Engineer: A cysteine on a largely nonpolar helix marks the site on our target, a substrate-binding domain-containing protein from Agathobaculum.

The target sequence is MKKLTIKDIAKMAGVSHTEDGYRTGLAYFTRCIKGKKSIATGILCISDHFALGVMQAAVETGVDIPGQISLIGFDDVSFASLPKIQLTTISQPKEEICEAAVQTLEELIAADGPAPISCKTIEPVLVRRDTCGPSGGRALW

The starting 84-residue minibinder is SEELRRRIHRVFMMFLRIMQNRAQGSSEAEFRADLLELGEDLKEVERSPGITPRTLAQALSAVMPVDADELEEVFEEIIAFRPQ

A model of the two together, with the target as the first chain:
Amino acid sequence: MKKLTIKDIAKMAGVSHTEDGYRTGLAYFTRCIKGKKSIATGILCISDHFALGVMQAAVETGVDIPGQISLIGFDDVSFASLPKIQLTTISQPKEEICEAAVQTLEELIAADGPAPISCKTIEPVLVRRDTCGPSGGRALW
Amino acid sequence: SEELRRRIHRVFMMFLRIMQNRAQGSSEAEFRADLLELGEDLKEVERSPGITPRTLAQALSAVMPVDADELEEVFEEIIAFRPQ
């Protein structure tokens, strides 16, 4: 009998650190510059915090976002809309998700037993800002 | 009831916000405090007929790509969570 811990719950949240994004971005951009390799045209990050770290690495290595590489975060957190950040990201519409979940719970209770639950599709929303552009993948050198 | 409906909506919203905040780097102390608060709200709504970690997990899993069995265990652990 295995029981989830608080650390397991944190893993389910997809915990990411700006530091991890910085280190990963720095290693990647540095390797591409030294090797004179083409970089990816875009990076989809697991979170806005990870993307922020990648942005820091881009500044330090001279990589232009979005001119050389497009960057997309995830969650549309409050800093994503700051004037100097303007991170393109993906928003989960929490209010719609919660309302649909409440409706589904009401259906479960009314069914008074095992019943098929109709899945409700809530589309994630691309929030386009300044970190994505039409020109990506230009040479770093 | 409408009041119960609002409390359940708030429980789901708190859960989503807590997970987002943790993913975005909230401190462990803040995360634990948030889970304690959510746990109390979960205990309160669970007093109502038909409201269990299982039905809450099934409802949320129907609208999000999260496994219902895993989510049920998460809600059970949050309810059982104690301050240090």
């Amino acid at each position: 009998m295995k029981k989830l811990t608080i650390k397991d719950i944190a893993k389910m949240a997809g915990v990411s650190h700006t530091e991890d994004g910085y280190r990963t971005g720095l290693a990647y951009f540095t390797r591409c510059i030294k090797g004179k390799k083409s970089i990816a045209t875009g990076i989809l990050c697991i979170s806005d915090h990870f993307a922020l770290g990648v942005m820091q690495a881009a500044v330090e290595t001279g990589v232009d976002i979005p001119g050389q590489i497009s960057l997309i975060g995830f969650d549309d957190v409050s800093f994503a809309s700051l004037p100097k950040i303007q991170l393109t990201t993906i928003s989960q519409p929490k209010e719609e998700i919660c309302e649909a979940a409440v409706q589904t719970l009401e259906e479960l209770i009314a069914a008074d037993g095992p019943a098929p639950i109709s899945c409700k599709t809530i589309e994630p929303v691309l929030v386009r800002r300044d970190t994505c552009g039409p020109s990506g993948g230009r040479a770093l050198w | 009831s409408e009041e119960l409906r609002r409390r359940i909506h708030r429980v789901f919203m708190m859960f989503l916000r807590i997970m987002q905040n943790r993913a975005q780097g909230s401190s462990e102390a803040e995360f634990r405090a948030d889970l304690l608060e959510l746990g109390e709200d979960l205990k309160e709504v669970e007093r109502s007929p038909g409201i269990t970690p299982r039905t809450l997990a099934q409802a949320l899993s129907a609208v999000m790509p999260v496994d219902a069995d895993e989510l049920e265990e998460v809600f059970e652990e949050i309810i059982a969570f104690r301050p240090q």

How do they meet?

Analyst: Every structure and binding effect here is a computed judgment of a predicted interface, not a measurement. Binder helix 1 lays His9, Phe12 and Met13 against that cysteine, target Cys98. Farther along, binder Met19 and Arg22 meet a second patch around target Ile9 and Ala13.

Engineer: The first round makes Ile18Phe in binder helix 1. What happens?

Analyst: It is predicted to improve binding and becomes the parent, the design that further changes build on. Isoleucine has no steady contact, whereas the longer phenylalanine reaches target Ile9, plausibly burying more nonpolar surface. Binder Gln24 also gains hydrogen bonds to target His49 and Phe74, while binder Gln20 loses its bond to target Lys94.

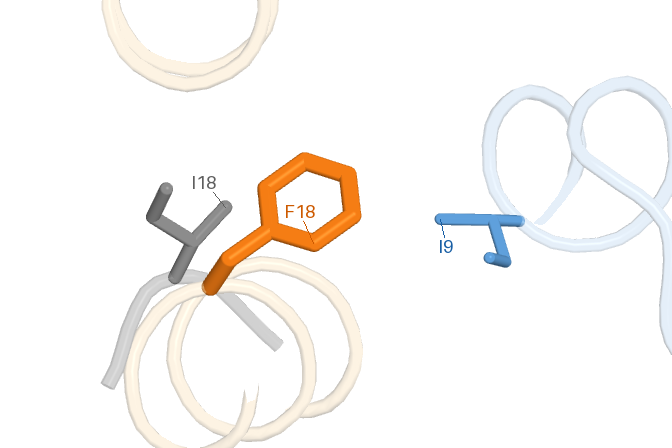
Ile18Phe is shown beside target Ile9, with the old side chain gray, the new one orange and the target blue. Here and below, any dashes link polar atoms that lie close in one sampled model; only those that persist from model to model count as bonds in the text.

Engineer: What about Arg22Ile in helix 1 with Glu73Arg in helix 4?

Analyst: Predicted binding is about the same, so the parent stays. Arg22 hydrogen-bonds to the backbone of target Ile9 and Ala10, while isoleucine only grazes the target. Arg73 still touches target Lys3, but cannot keep glutamate's salt bridge. Neither polar link appears essential.

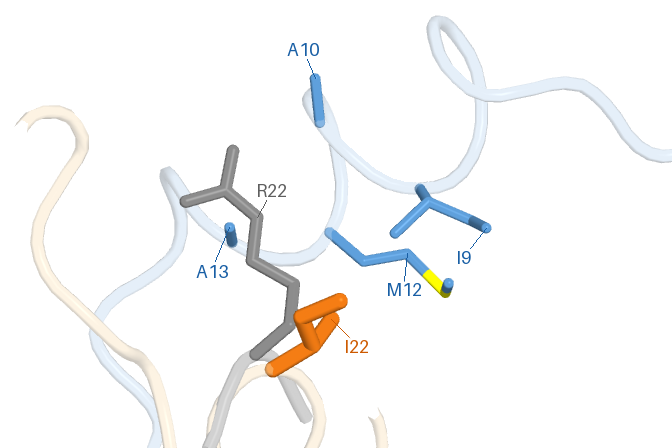
Arg22Ile is shown with target Ile9, Ala10, Met12 and Ala13.

Engineer: And Ala80Arg, in helix 4?

Analyst: The predicted effect is neutral, and the change is dropped. Neither side chain makes lasting contact with the target.

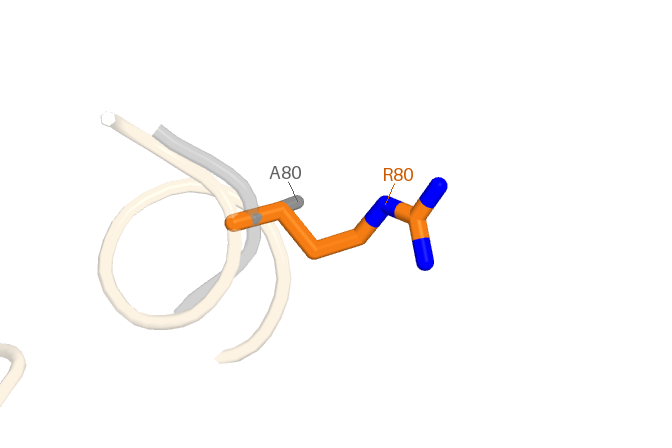
Ala80Arg is shown with no target residue close enough to draw.

Engineer: How does Arg22Leu fare with Glu77Met in helix 4?

Analyst: It ties in silico and is set aside. Leucine touches target Met12 and Ala13 without arginine's hydrogen bonds. Methionine trades glutamate's bond to the backbone of target Ile6 for packing against target Leu4 and Ile9. Nonpolar contact may offset the lost bonds.

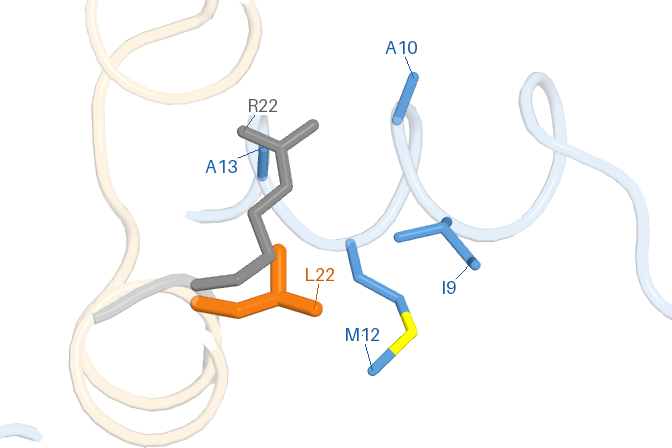
Arg22Leu appears beside target Ile9, Ala10, Met12 and Ala13.

Engineer: Next come Leu35Asn in helix 2 and Leu60Tyr in helix 3.

Analyst: Predicted binding holds level, and the parent stands. Asparagine gives up a faint contact with target Ile6. Leu60 skims target Ile97 and Ala101, and tyrosine skims only the latter, so little direct contact is at stake.

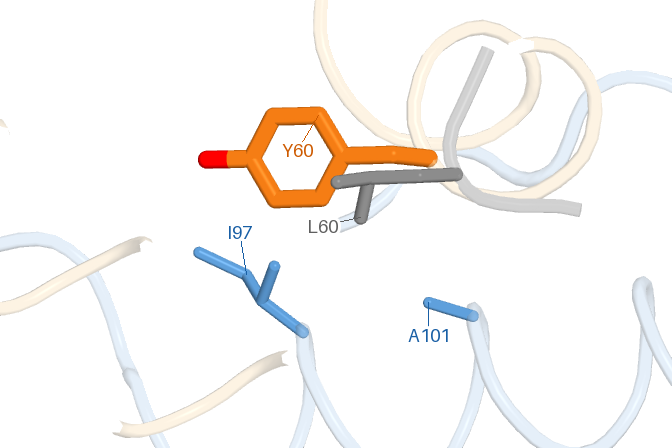
Leu60Tyr is shown with target Ile97 and Ala101.

Engineer: What about Phe12Tyr in helix 1 with Leu60Glu?

Analyst: The pair is predicted to impair binding severely and is discarded. In the parent, Phe12 rests on target Cys98, Ala101 and Val102. The variant cannot be placed reliably, so its contacts are unknown. A hydroxyl or a charge may be costly to bury in these nonpolar surroundings, but either change could be responsible.

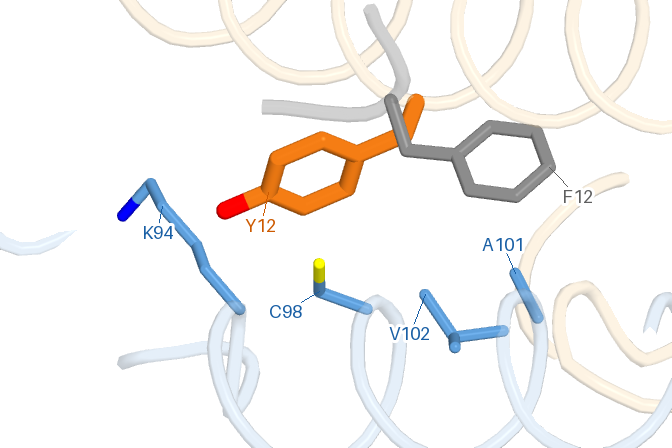
Phe12Tyr is shown with target Lys94, Cys98, Ala101 and Val102.

Engineer: And Met19Pro with Gln20Glu, both in helix 1?

Analyst: There is little predicted difference, and neither is kept. The binder shifts, however. Position 19 leaves target Ile9 for target Val15 and Asp75, while position 20 switches its hydrogen bonding from target Asp75 to Ser78. Proline usually strains a helix, but new packing by binder Phe15 and Ala23 may compensate.

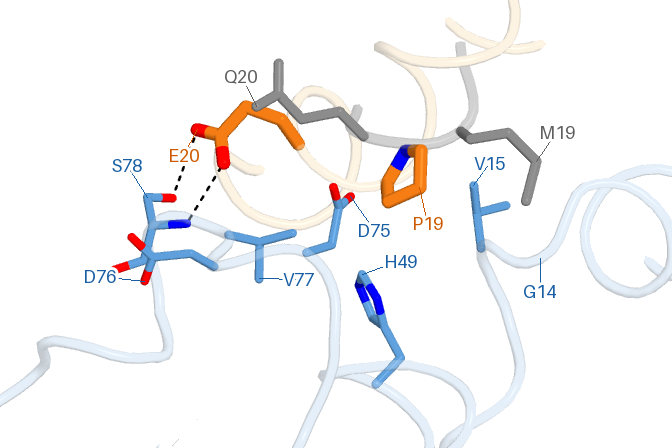
Met19Pro and Gln20Glu are shown near target Val15, Asp75 and Ser78, with the old binder laid onto the new pose.

Engineer: What follows from Phe31Asp in helix 2 and Ala62Ile in helix 3?

Analyst: Predicted binding is weaker, so the parent remains. Phe31 covers target Ile9 and Ala10, whereas aspartate only brushes target Ile6. Ile62 meets target Thr104 and Ile117 but lacks alanine's backbone hydrogen bond to target Lys120. The cause could be that lost bond, the charge beside a nonpolar patch, or both.

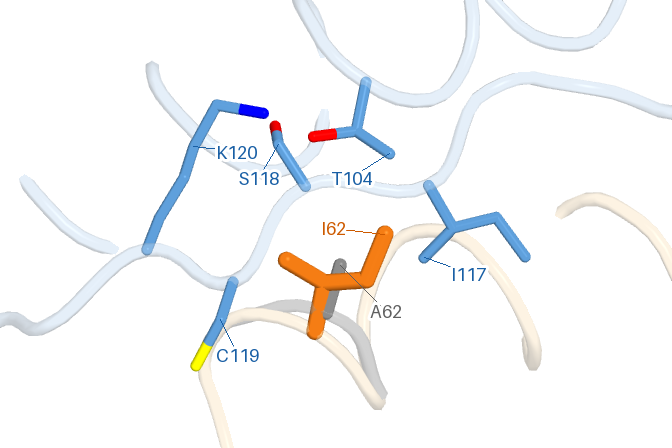
Ala62Ile is shown with target Thr104, Ile117 and Lys120.

Engineer: How about Met64Gln, in the loop after helix 3?

Analyst: It matches the parent in silico and is not adopted. Both side chains lie against target Ile97, suggesting that this contact does not require methionine.

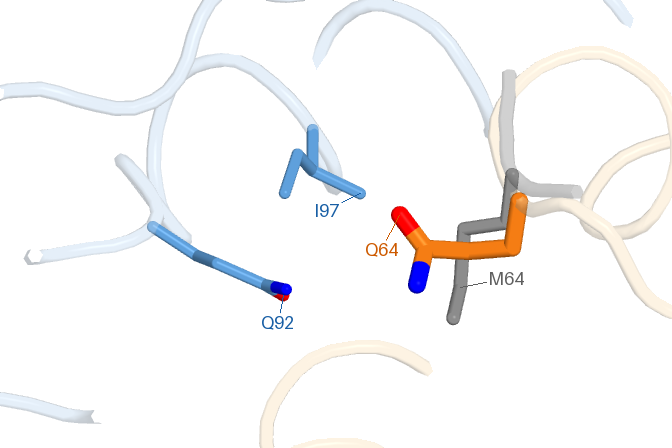
Met64Gln is shown with target Gln92 and Ile97.

Engineer: This round combines Ile8Arg and Arg22Leu in helix 1.

Analyst: The predicted effect is negligible, leaving the parent in place. Arginine preserves isoleucine's contact with target Leu105, probably through its hydrocarbon stem. Leu22 loses the backbone bonds but still sits against target Ile9 and Ala13.

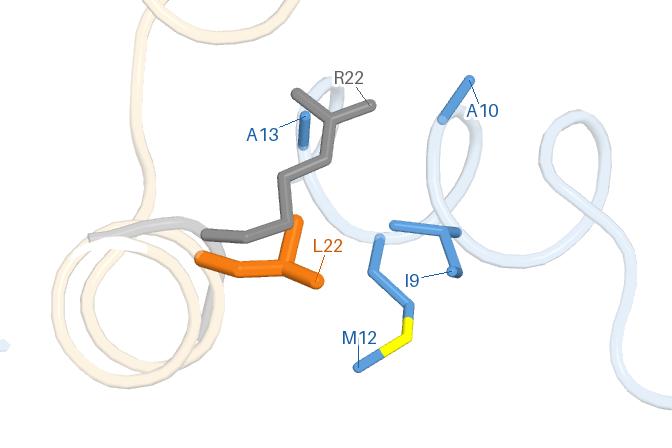
Arg22Leu is drawn with target Ile9, Ala10, Met12 and Ala13.

Engineer: And Ile8Trp with Leu60Val?

Analyst: Predicted binding hardly moves, so both are dropped. Tryptophan extends beyond target Leu105 to target Val102 and Ile109, while valine loses leucine's light contacts. Packing against target Lys94 and Ile97 also falls away at binder Gln20 and Met64, perhaps cancelling any benefit.

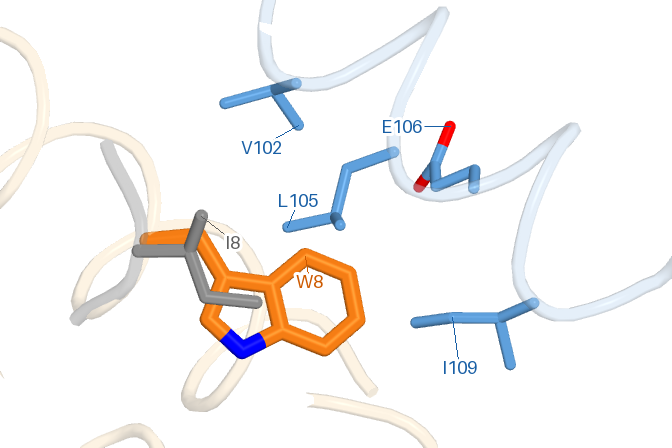
Ile8Trp is shown with target Val102, Leu105, Glu106 and Ile109.

Engineer: What about Met13Tyr and Ala23Arg, both in helix 1?

Analyst: Together they are predicted to boost binding greatly, and this becomes the parent. Ala23 offers only a backbone hydrogen bond to target His17. With arginine, that bond goes to target Ser16, and the side chain forms a salt bridge with target Asp75, hydrogen-bonds to target Gln92 and leans on target Phe74. Its length and charged tip seem well suited to this partly acidic spot.

Tyr13 keeps methionine's contacts with target Lys94 and Cys98 but loses target Glu95. Elsewhere, binder Gln20 moves its hydrogen bond from target Asp75 to Lys94, and binder Val63 pairs its backbone with target Ile122. Arginine offers the more obvious explanation, but the two changes are not separated.

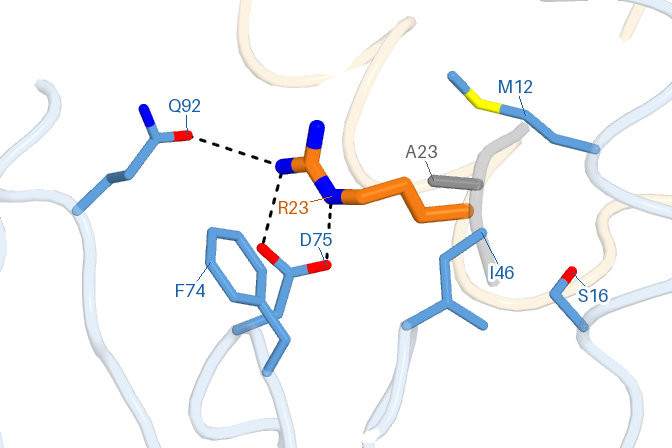
Ala23Arg is shown with target Ser16, Phe74, Asp75 and Gln92.

Engineer: What does Phe18Ile do alongside Thr55His in helix 3?

Analyst: The pair performs much like the parent in silico and is not carried forward. Restoring isoleucine removes that position's contact with target Ile9, while histidine, like threonine, just grazes target Leu105 and Leu108. Binder Phe31 picks up target Ile9, which may explain why Phe18 seems dispensable here.

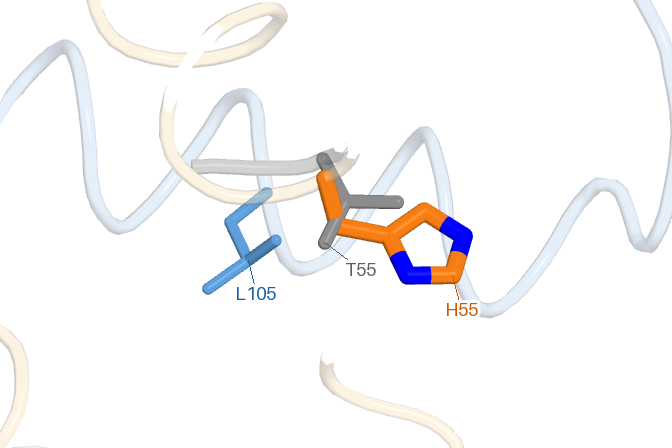
Thr55His is shown beside target Leu105.

Engineer: Next are Glu46Thr in helix 2 and Ser48Ala in the following loop.

Analyst: Predicted binding is essentially unchanged, as is the parent. Neither position steadily engages the target before or after. A salt bridge appears between binder Glu73 and target Lys3, without evident benefit.

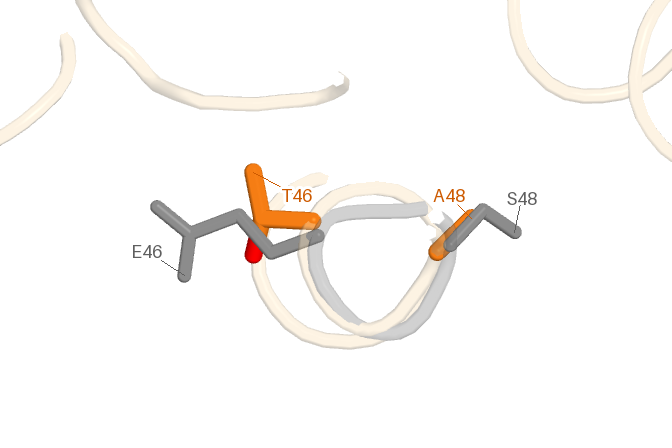
Glu46Thr and Ser48Ala are shown with no target residue close enough to draw.

Engineer: How does Met64Gln fare on this parent?

Analyst: Again the predicted effect is neutral, and methionine stays. It lightly touches target Gln92, Ile97 and Thr121, whereas glutamine settles against target Ile97. The swap is tolerated in both backgrounds.

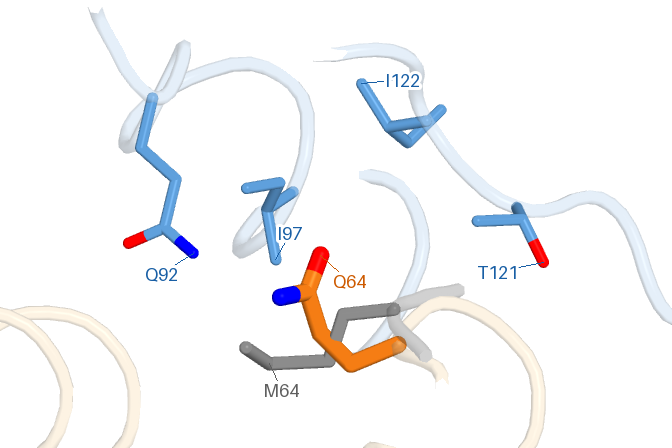
Met64Gln appears with target Gln92, Ile97, Thr121 and Ile122.

Engineer: And Leu56Ile in helix 3 with Glu70Arg in helix 4?

Analyst: They leave predicted binding about level and are set aside. Either residue at 56 only brushes target Leu105. Glu70 lies against target Lys3 and Leu4 and hydrogen-bonds to the latter's backbone, while arginine scarcely reaches that leucine. Those contacts appear expendable.

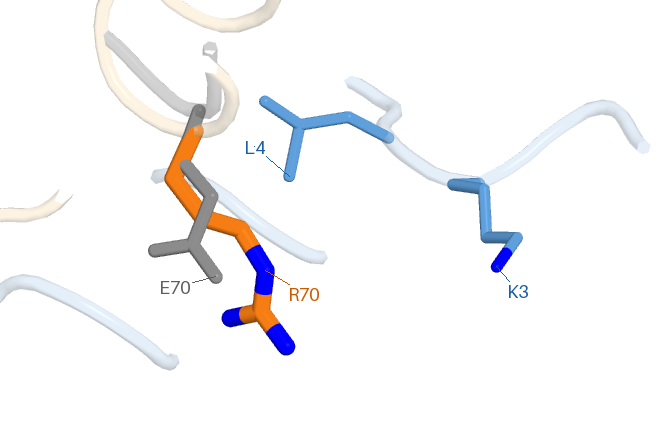
Glu70Arg is shown with target Lys3 and Leu4.

Engineer: What about Gly25Trp, in the loop after helix 1, with Glu70Tyr?

Analyst: This variant underperforms by a wide margin in silico and is rejected. Gly25 lightly touches target Ala13, Ser16 and His17, but neither new residue holds a steady contact. The binder shifts, and its Met19 and Arg22 lose target Ile9. Since losing Glu70's contacts is tolerated with arginine, bulk in place of a flexible glycine is a plausible cause, though tyrosine may contribute.

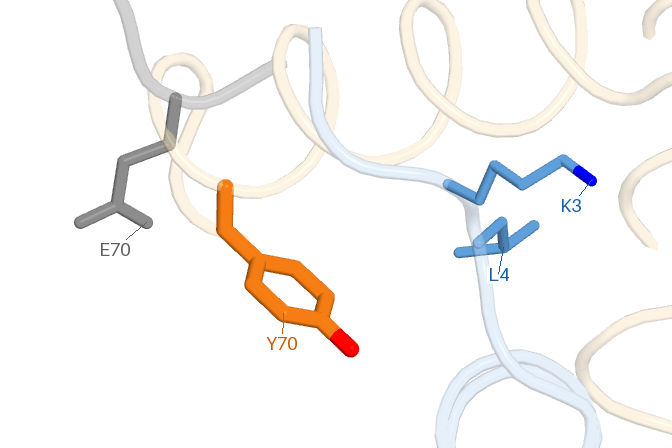
Glu70Tyr is shown with target Lys3 and Leu4.

Engineer: Which design comes out best overall?

Analyst: The one carrying Met13Tyr, Ile18Phe and Ala23Arg. Its predicted binding is far stronger than the starting design's, and its interface is modelled with confidence.

Its sequence is SEELRRRIHRVFYMFLRFMQNRRQGSSEAEFRADLLELGEDLKEVERSPGITPRTLAQALSAVMPVDADELEEVFEEIIAFRPQ

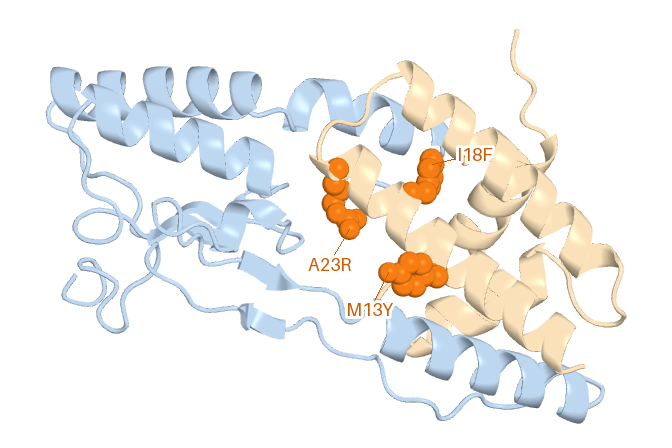
The whole complex is shown with the target pale blue, the binder pale orange, and Met13Tyr, Ile18Phe and Ala23Arg as orange spheres.

Engineer: So what does this target want from a binder?

Analyst: The predictions favor nonpolar cover over two patches, with polar contacts between them. Binder Phe12, Tyr13, Leu16, Ala59 and Val63 cover the target helix around Cys98. Binder Phe18, Met19, Phe31 and Val74 cover the patch around target Ile9. Between these, the favored design has a long, positive side chain at binder position 23 reaching target Asp75, flanked by hydrogen-bonding glutamines at 20 and 24.

Binder positions 8, 22 and 64 tolerate the alternatives tried, and changes away from the interface bring no predicted gain. The predictions argue against adding polarity or charge around binder Phe12, Leu60 and Phe31, and against bulk at Gly25, although each warning rests on a paired change.